# Reshaping a Helical Binder for a Bacterial VanZ-like Protein

Our target is a VanZ-like domain-containing protein from bacteria.

Target sequence: MRRAWPWIPVVLYLALIFHLSSLPDPLPELTIRLWDKGIHFAEYGSLGGLLLFALRSSGVAWRRALLLAIAGASLYGASDELHQAFVTGRSSDVRDWVADTIGGAVGAGLVAGALRLVGARASIHPAGGGG

Starting binder sequence: SKEEKIEKLIGKALFALAIFPLVIRYIKYKYSQFPDKNNHNNPEKQKKAYKKMLKIIKILFKRFFKFFENVVEEIEEILEEEEE

In silico complex, binder last:
Amino acid sequence: MRRAWPWIPVVLYLALIFHLSSLPDPLPELTIRLWDKGIHFAEYGSLGGLLLFALRSSGVAWRRALLLAIAGASLYGASDELHQAFVTGRSSDVRDWVADTIGGAVGAGLVAGALRLVGARASIHPAGGGG
Amino acid sequence: SKEEKIEKLIGKALFALAIFPLVIRYIKYKYSQFPDKNNHNNPEKQKKAYKKMLKIIKILFKRFFKFFENVVEEIEEILEEEEE
Repeated sequence: MRRAWPWIPVVLYLALIFHLSSLPDPLPELTIRLWDKGIHFAEYGSLGGLLLFALRSSGVAWRRALLLAIAGASLYGASDELHQAFVTGRSSDVRDWVADTIGGAVGAGLVAGALRLVGARASIHPAGGGG
Repeated sequence: SKEEKIEKLIGKALFALAIFPLVIRYIKYKYSQFPDKNNHNNPEKQKKAYKKMLKIIKILFKRFFKFFENVVEEIEEILEEEEE
């Protein structure tokens, strides 16, 4: 059965990213720069996973769902970087976008893997059992 | 069905884990305000704010780790039903 409810967390997550990206960053020296890249990776990894989960719940085929989740995370990351160029005390950084894209791919891949393992295990031929 | 139950648990865990980096980002923003506004010339207060930020982040790590353990336990319980 197709389910639409998983899109609610996606929409909320996009809105939360936008809100946080609208906030100024007045003292970046208090935050180690590696923290910023790690946060981008984790945020967009989470977004990629949420997108993959929602796309699969909507009946999108695995390969297309994976590609769309990665593309969605990457495009949203690019738009978020463009938005940050207009926020006081922030600048656009292509390295943040690279972290967003890599994170999105990893997150989508991990969730796809988890869902496929559960599907194989719950079917008549559990992959983990080997049989 | 068991697949649907486990998929819903995965979705819940994903959402809960997804909130974690956003909360860290908000805490980073909140505690970066103190040295810039009120204590520009007071590095001791900057260090205190940073320590408080790290303490809160550590507590959040513990809470999310515990939540993740609970999700794994629920999945194990569902799989044990299959063995019956």

Keep one thing in mind throughout: the structures are computed, and so is every change in binding, which reflects how a structure prediction model rates each variant's interface, not a measurement.

## Step 1: E83N

The first mutation is E83N, near the end of the binder's third helix. If the binder takes on E83N, its engagement with the target is predicted to be preserved, at about the same level. The starting design remains the current lead.

Before the change, the binder's Glu83 has no steady contact with the target. Afterward, Asn83 only grazes the target's His125. The mutation removes a negative charge, but with so little contact on either side of the swap, there is probably not much here to gain or lose.

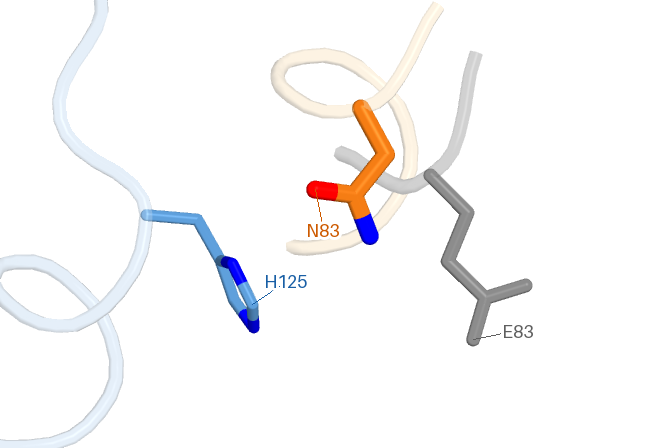
Close-up of E83N near the target's His125, with the old side chain in gray, the new one in orange and the target residue in blue. Here and below, any dashes link polar atoms that lie close in one sampled model; a bond that most other predictions lack is treated as absent in the text.

## Step 2: E7D + Y29H

Now two mutations together, both on the binder's first helix: E7D and Y29H. If the binder undergoes E7D + Y29H, its complex with the target is predicted to form less readily. The current lead stays as it is.

In the lead, Glu7 makes a salt bridge with the target's Arg3, while Tyr29 lies against Leu23 and Pro24 in a target loop. For the double variant, the model settles on no reliable arrangement, so we can't read the new contacts. Asp keeps the negative charge on a shorter side chain, and His is smaller and more polar than Tyr. Either change could plausibly hurt, and this step can't separate them.

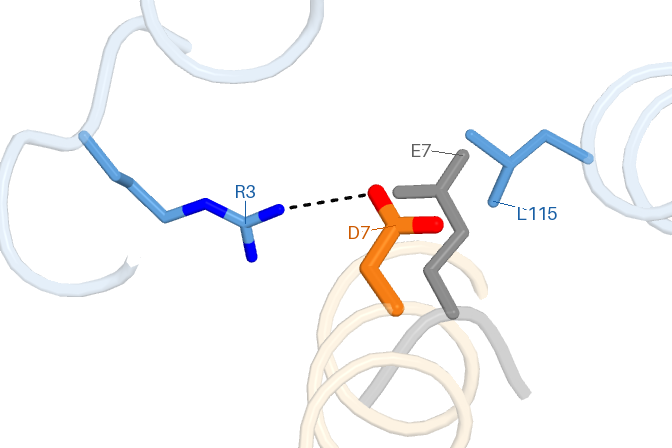
Close-up of E7D, with the target's Arg3 and Leu115 drawn.

## Step 3: L14A

Next is a single mutation in the middle of helix 1: L14A. It was evaluated for its effect on binding to the target, and the predicted call is unfavorable, by a large margin. We keep the current lead.

Leu14 rests against the target's Gly49, Leu50 and Val111, a largely nonpolar surface. With Ala14, the predicted pose is no longer trustworthy. Ala is still nonpolar but much smaller, so the likely problem is lost bulk where the binder needs to fill space.

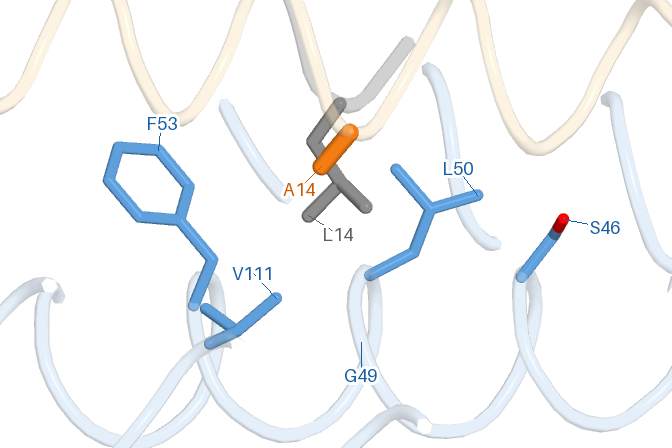
Close-up of L14A, with the target's Ser46, Gly49, Leu50, Phe53 and Val111 drawn.

## Step 4: L22W + R25F

Two neighbors on helix 1 change here: L22W and R25F. When introduced into this binder, the pair is predicted to impair binding to the target severely. The current lead holds.

Leu22 sits among the target's Tyr13, Leu16, Leu20 and Glu43. Arg25 does several jobs: it forms a salt bridge with Glu43, hydrogen-bonds to Ser21, and lies along Leu20 and Ile39, despite having the like-charged Arg90 nearby. The variant yields no dependable pose. Trp brings much more bulk, and Phe gives up the positive charge that Glu43 pairs with. Both are reasonable suspects, but the blame can't be divided.

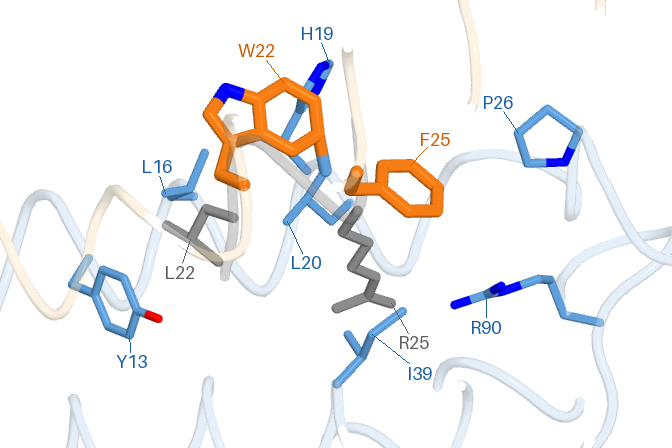
Close-up of L22W and R25F, with the target's Tyr13, Leu16, His19, Leu20, Pro26, Ile39 and Arg90 drawn.

## Step 5: L22A + S32K

Position 22 returns, this time with a partner at the end of helix 1: L22A and S32K. If the binder takes on both, its engagement with the target is predicted to be badly impaired. The current lead is unchanged.

We have seen Leu22's nonpolar neighbors. Ser32, by contrast, makes only light contact with the target's Pro26, Leu27 and Leu30. Once more, the model offers no pose we can lean on. Ala22 would fill much less space than Leu, which may matter in that setting, but Lys32 arrives at the same time, so the cause stays open.

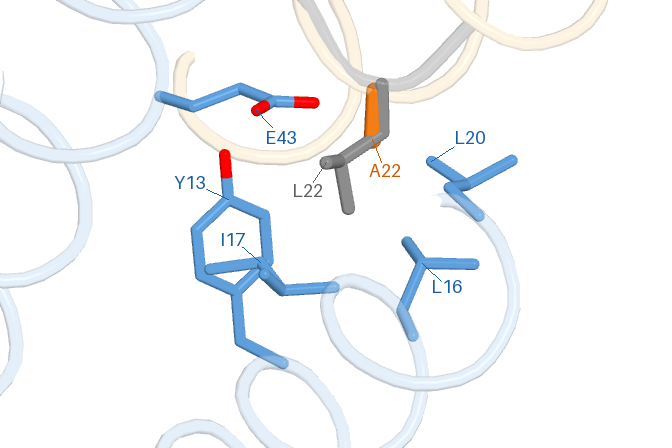
Close-up of L22A, with the target's Tyr13, Leu16, Ile17, Leu20 and Glu43 drawn.

## Step 6: K28A + Y50F

This step pairs K28A on helix 1 with Y50F on helix 3. If the binder undergoes K28A + Y50F, its complex with the target is expected to form less readily. The current lead stands.

Lys28 lies against the target's Thr31 and makes a salt bridge with Asp36. Tyr50 has only slight contact with Leu30 and Ile32. Ala removes the charge and most of the side chain at 28, while Phe removes just a hydroxyl at 50. The variant's pose is too uncertain to show what replaces those contacts, so neither mutation can be singled out.

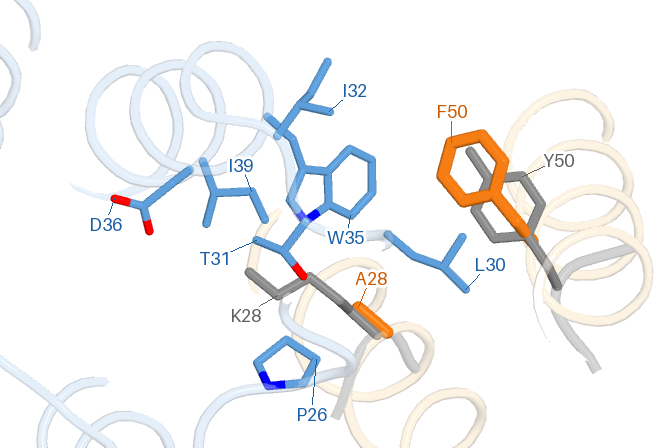
Close-up of K28A and Y50F, with the target's Pro26, Leu30, Thr31, Ile32, Trp35, Asp36 and Ile39 drawn.

## Step 7: F15Y + A18M

Back to the middle of helix 1, for F15Y and A18M. The pair was evaluated for its effect on binding to the target, and the predicted call is strongly unfavorable. We carry the current lead forward.

Phe15 sits against the target's Pro9. Ala18 lies against Tyr13, and its backbone hydrogen-bonds to that same residue. No reliable pose emerges for the variant. Tyr adds a polar hydroxyl, and Met is far larger than Ala. Crowding at 18 is a fair guess, but only a guess while the two travel together.

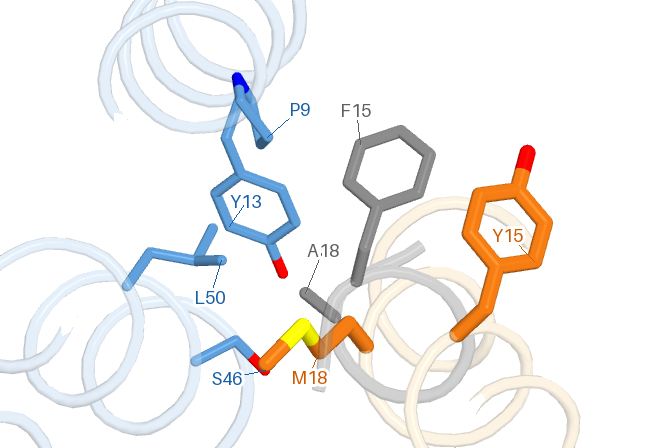
Close-up of F15Y and A18M, with the target's Pro9, Tyr13, Ser46 and Leu50 drawn.

## Step 8: K28D

Here position 28 changes alone, through K28D, which reverses its charge. When introduced into this binder, K28D is predicted to have essentially no effect on binding to the target. The current lead remains the starting design.

Lys28's salt bridge with the target's Asp36 disappears, along with its contact with Thr31. In their place, Asp28 makes a salt bridge with the target's Arg33 and rests on Leu34. One charge pairing replaces another, which may be why the prediction hardly moves.

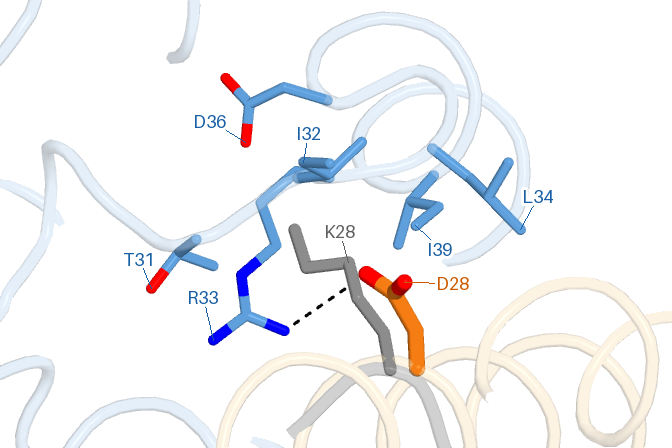
Close-up of K28D, with the target's Thr31, Ile32, Arg33, Leu34, Asp36 and Ile39 drawn.

## Step 9: I10S + K28V

Two helix 1 positions change: I10S and K28V. If the binder takes on both, its engagement with the target is predicted to be enhanced. This double variant becomes the current lead.

The contacts don't explain why. Ile10 had been resting against the target's Ala114 and Leu115, while Ser10 just brushes Phe53 and Leu115. Val28 gives up the salt bridge with Asp36 for a slight touch on Ile39. Elsewhere, the binder's Glu3 loses Ala122 and Tyr26 loses Leu20. So the prediction improves even as visible contacts thin out. Lys28's salt bridge looks expendable, but the gain belongs to the pair.

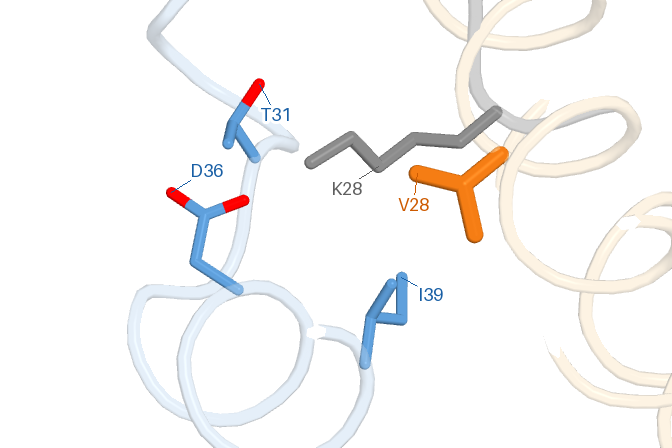
Close-up of K28V, with the target's Thr31, Asp36 and Ile39 drawn.

## Step 10: Y29H

Y29H now comes back on its own, in the new lead. If the binder undergoes Y29H, its complex with the target is predicted to form less readily. The current lead is kept.

His29 still touches the target's Leu23, and its side chain gains a hydrogen bond to the backbone of Pro24. That isn't enough to offset the change, it seems. A likely reason is that His offers less nonpolar surface than Tyr against this loop. It also means Y29H could account for the loss in step 2, leaving the effect of E7D unknown.

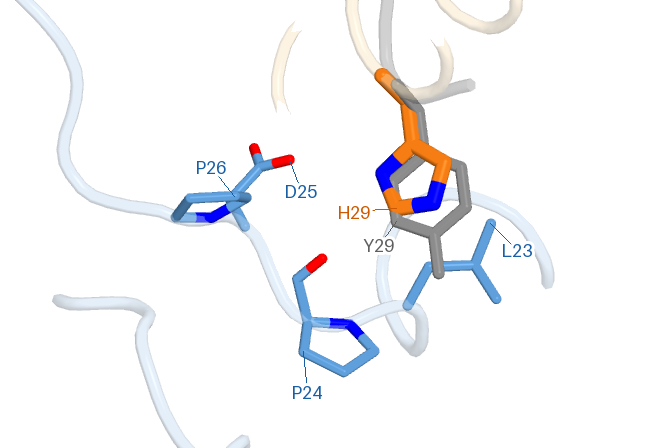
Close-up of Y29H, with the target's Leu23, Pro24, Asp25 and Pro26 drawn.

## Step 11: L22V

Position 22 also gets a solo test: L22V. It was evaluated for its effect on binding to the target, and the predicted call is unfavorable. The current lead doesn't change.

Val22 stays against the target's Tyr13, Leu16 and Leu20 but loses Glu43. Farther away, the binder's Glu83 gains a salt bridge with Arg121, while Arg25 loses its hydrogen bond to Ser21. Val is only a little smaller than Leu, so this site probably depends on Leu's full size.

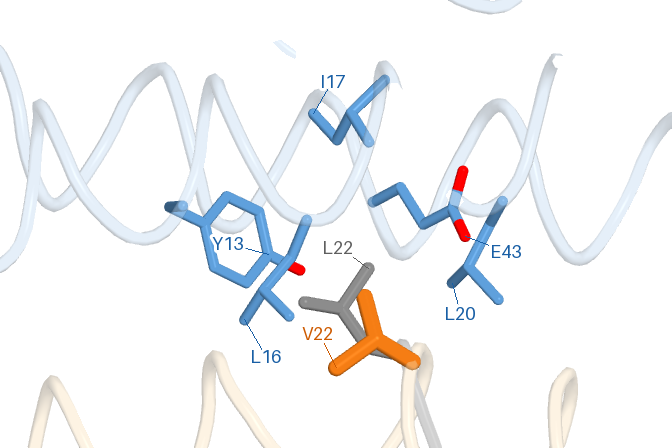
Close-up of L22V, with the target's Tyr13, Leu16, Ile17, Leu20 and Glu43 drawn.

## Step 12: K8F + S32K

The next pair sits toward opposite ends of helix 1: K8F and S32K. When introduced into this binder, the two together are predicted to improve binding to the target. They join the current lead.

Lys8 had no steady partner, whereas Phe8 lies against the target's Trp5, one aromatic beside another. Ser32 was touching Pro26. Lys32 keeps that contact and adds a salt bridge with Asp25, a natural match of opposite charges. Nearby contacts shift in both directions: Tyr26 regains Leu20, for instance, while Ile6 loses Val118. Both new side chains look well suited, though their shares of the gain aren't separated.

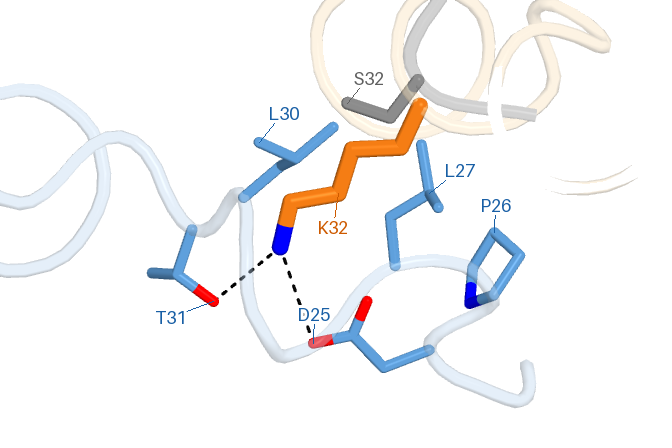
Close-up of S32K, with the target's Asp25, Pro26, Leu27, Leu30 and Thr31 drawn.

## Step 13: E82I

We move to the end of helix 3 for E82I. If the binder takes on E82I, its engagement with the target is predicted to be enhanced. The mutation is carried forward in the current lead.

Glu82 had only faint contact with the target's Ala122 and His125. Ile82 settles against Ala122, and a nonpolar side chain is a sensible match for that small nonpolar residue. Elsewhere, Arg25 gains contact with Ser21, while Ile57 loses Trp35.

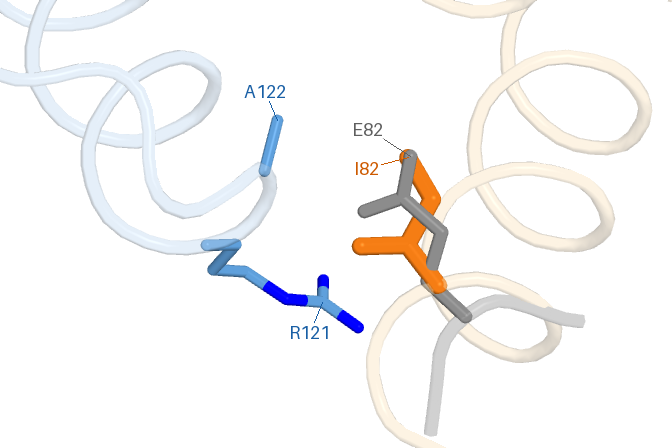
Close-up of E82I, with the target's Arg121 and Ala122 drawn.

## Step 14: S10I

S10I restores the original residue at position 10, but in the updated binder. If the binder undergoes S10I, its complex with the target is predicted to form less readily. Ser10 stays in the current lead.

Ile10 actually touches more of the target: Phe53, Leu115 and Val118, where Ser10 meets only Phe53. Yet Leu14 loses Leu50, and Arg25 loses its contact with Ser21. Perhaps the larger side chain disturbs its neighbors. More contact at one position needn't mean a better interface.

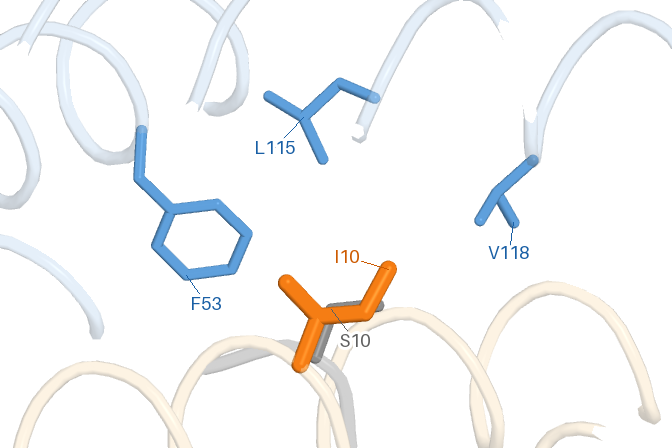
Close-up of S10I, with the target's Phe53, Leu115 and Val118 drawn.

## Step 15: R25I + Y29W

Two familiar positions change together: R25I and Y29W. The pair was evaluated for its effect on binding to the target, and the predicted call is heavily unfavorable. The current lead is retained.

Arg25 still holds its salt bridge with the target's Glu43 and its hydrogen bond to Ser21. Tyr29 now lies against Leu23 and Pro26. The variant gives no pose worth interpreting. Ile can't replace Arg's charge, a concern R25F raised too, but Trp29 changes alongside it, so the cause isn't isolated.

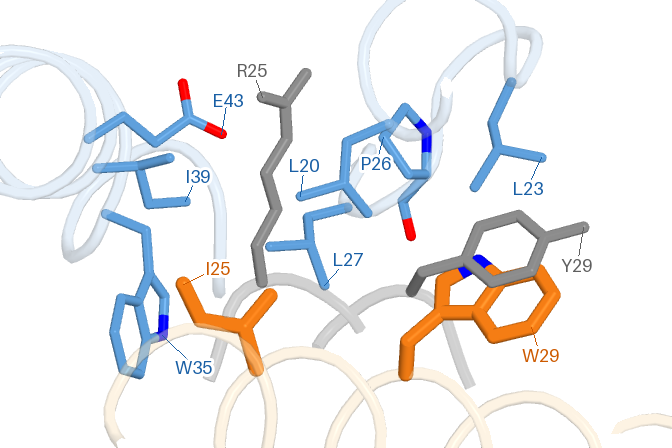
Close-up of R25I and Y29W, with the target's Leu20, Leu23, Pro26, Leu27, Trp35, Ile39 and Glu43 drawn.

## Step 16: A18H

This time position 18 changes alone, through A18H. When introduced into this binder, A18H is predicted to impair binding to the target severely. The current lead is left as it was.

The backbone at 18 keeps its hydrogen bond to the target's Tyr13 and gains one to Ser46. But residue 18 loses Leu50, and so does the binder's Leu14, while Tyr50 loses its hydrogen bond to Trp35. His is much bulkier than Ala, so crowding is the likely trouble, which also fits the earlier result with Met.

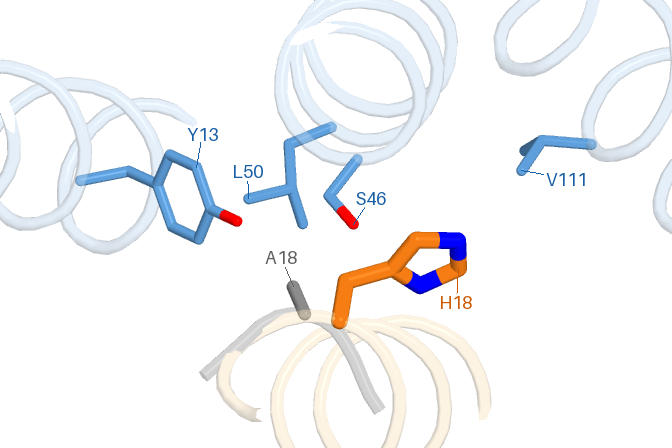
Close-up of A18H, with the target's Tyr13, Ser46, Leu50 and Val111 drawn.

## The final design

The best design overall is the lead from step 13, carrying I10S, K28V, K8F, S32K and E82I. Its predicted binding is far better than the starting design's, and the model is confident in its interface.

Final binder sequence: SKEEKIEFLSGKALFALAIFPLVIRYIVYKYKQFPDKNNHNNPEKQKKAYKKMLKIIKILFKRFFKFFENVVEEIEEILEEIEE

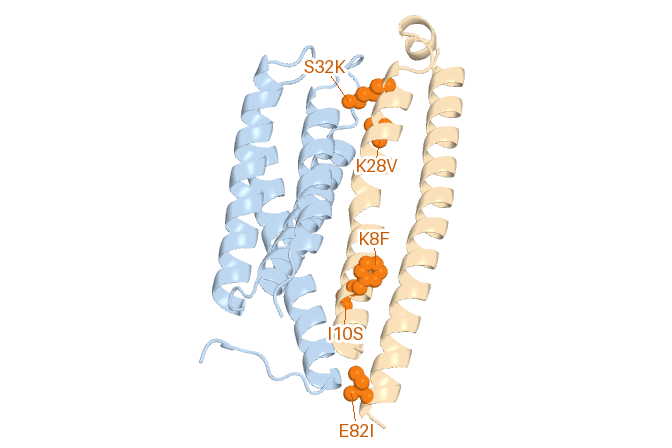
The whole final complex, with the target in pale blue, the binder in pale orange and the side chains that differ from the start as orange spheres.

## What this target wants from a binder

The predictions favor a first helix that carries most of the interface. At its center, they favor Leu at 14 and 22, facing the target's nonpolar surface. Ala at 14 and Val at 22 both fall short when tested alone. Position 18 calls for something small: Ala is favored, His is strongly disfavored, and Met fails in a pair. Ser is favored over Ile at 10, even though Ile makes more contacts.

Charge matters at particular places. Keeping Arg25 opposite the target's Glu43 looks prudent, since both variants without it do far worse, though always with a second mutation present. Glu4 and Glu7 pair with the target's Arg3 in the final model, but shortening Glu7 was never tested alone. Lys32 suits Asp25, and Phe8 suits Trp5, with the credit shared between them. Position 28 is more forgiving: Asp is neutral there, and Val belongs to a favorable pair.

Along the target's loop, Tyr29 is favored over His. On helix 3, the predictions favor nonpolar Ile82 beside Ala122. So the advice is to fill the nonpolar surface with side chains of the right size, match charges where a partner exists, and avoid both crowding at 18 and trimming at 14 or 22.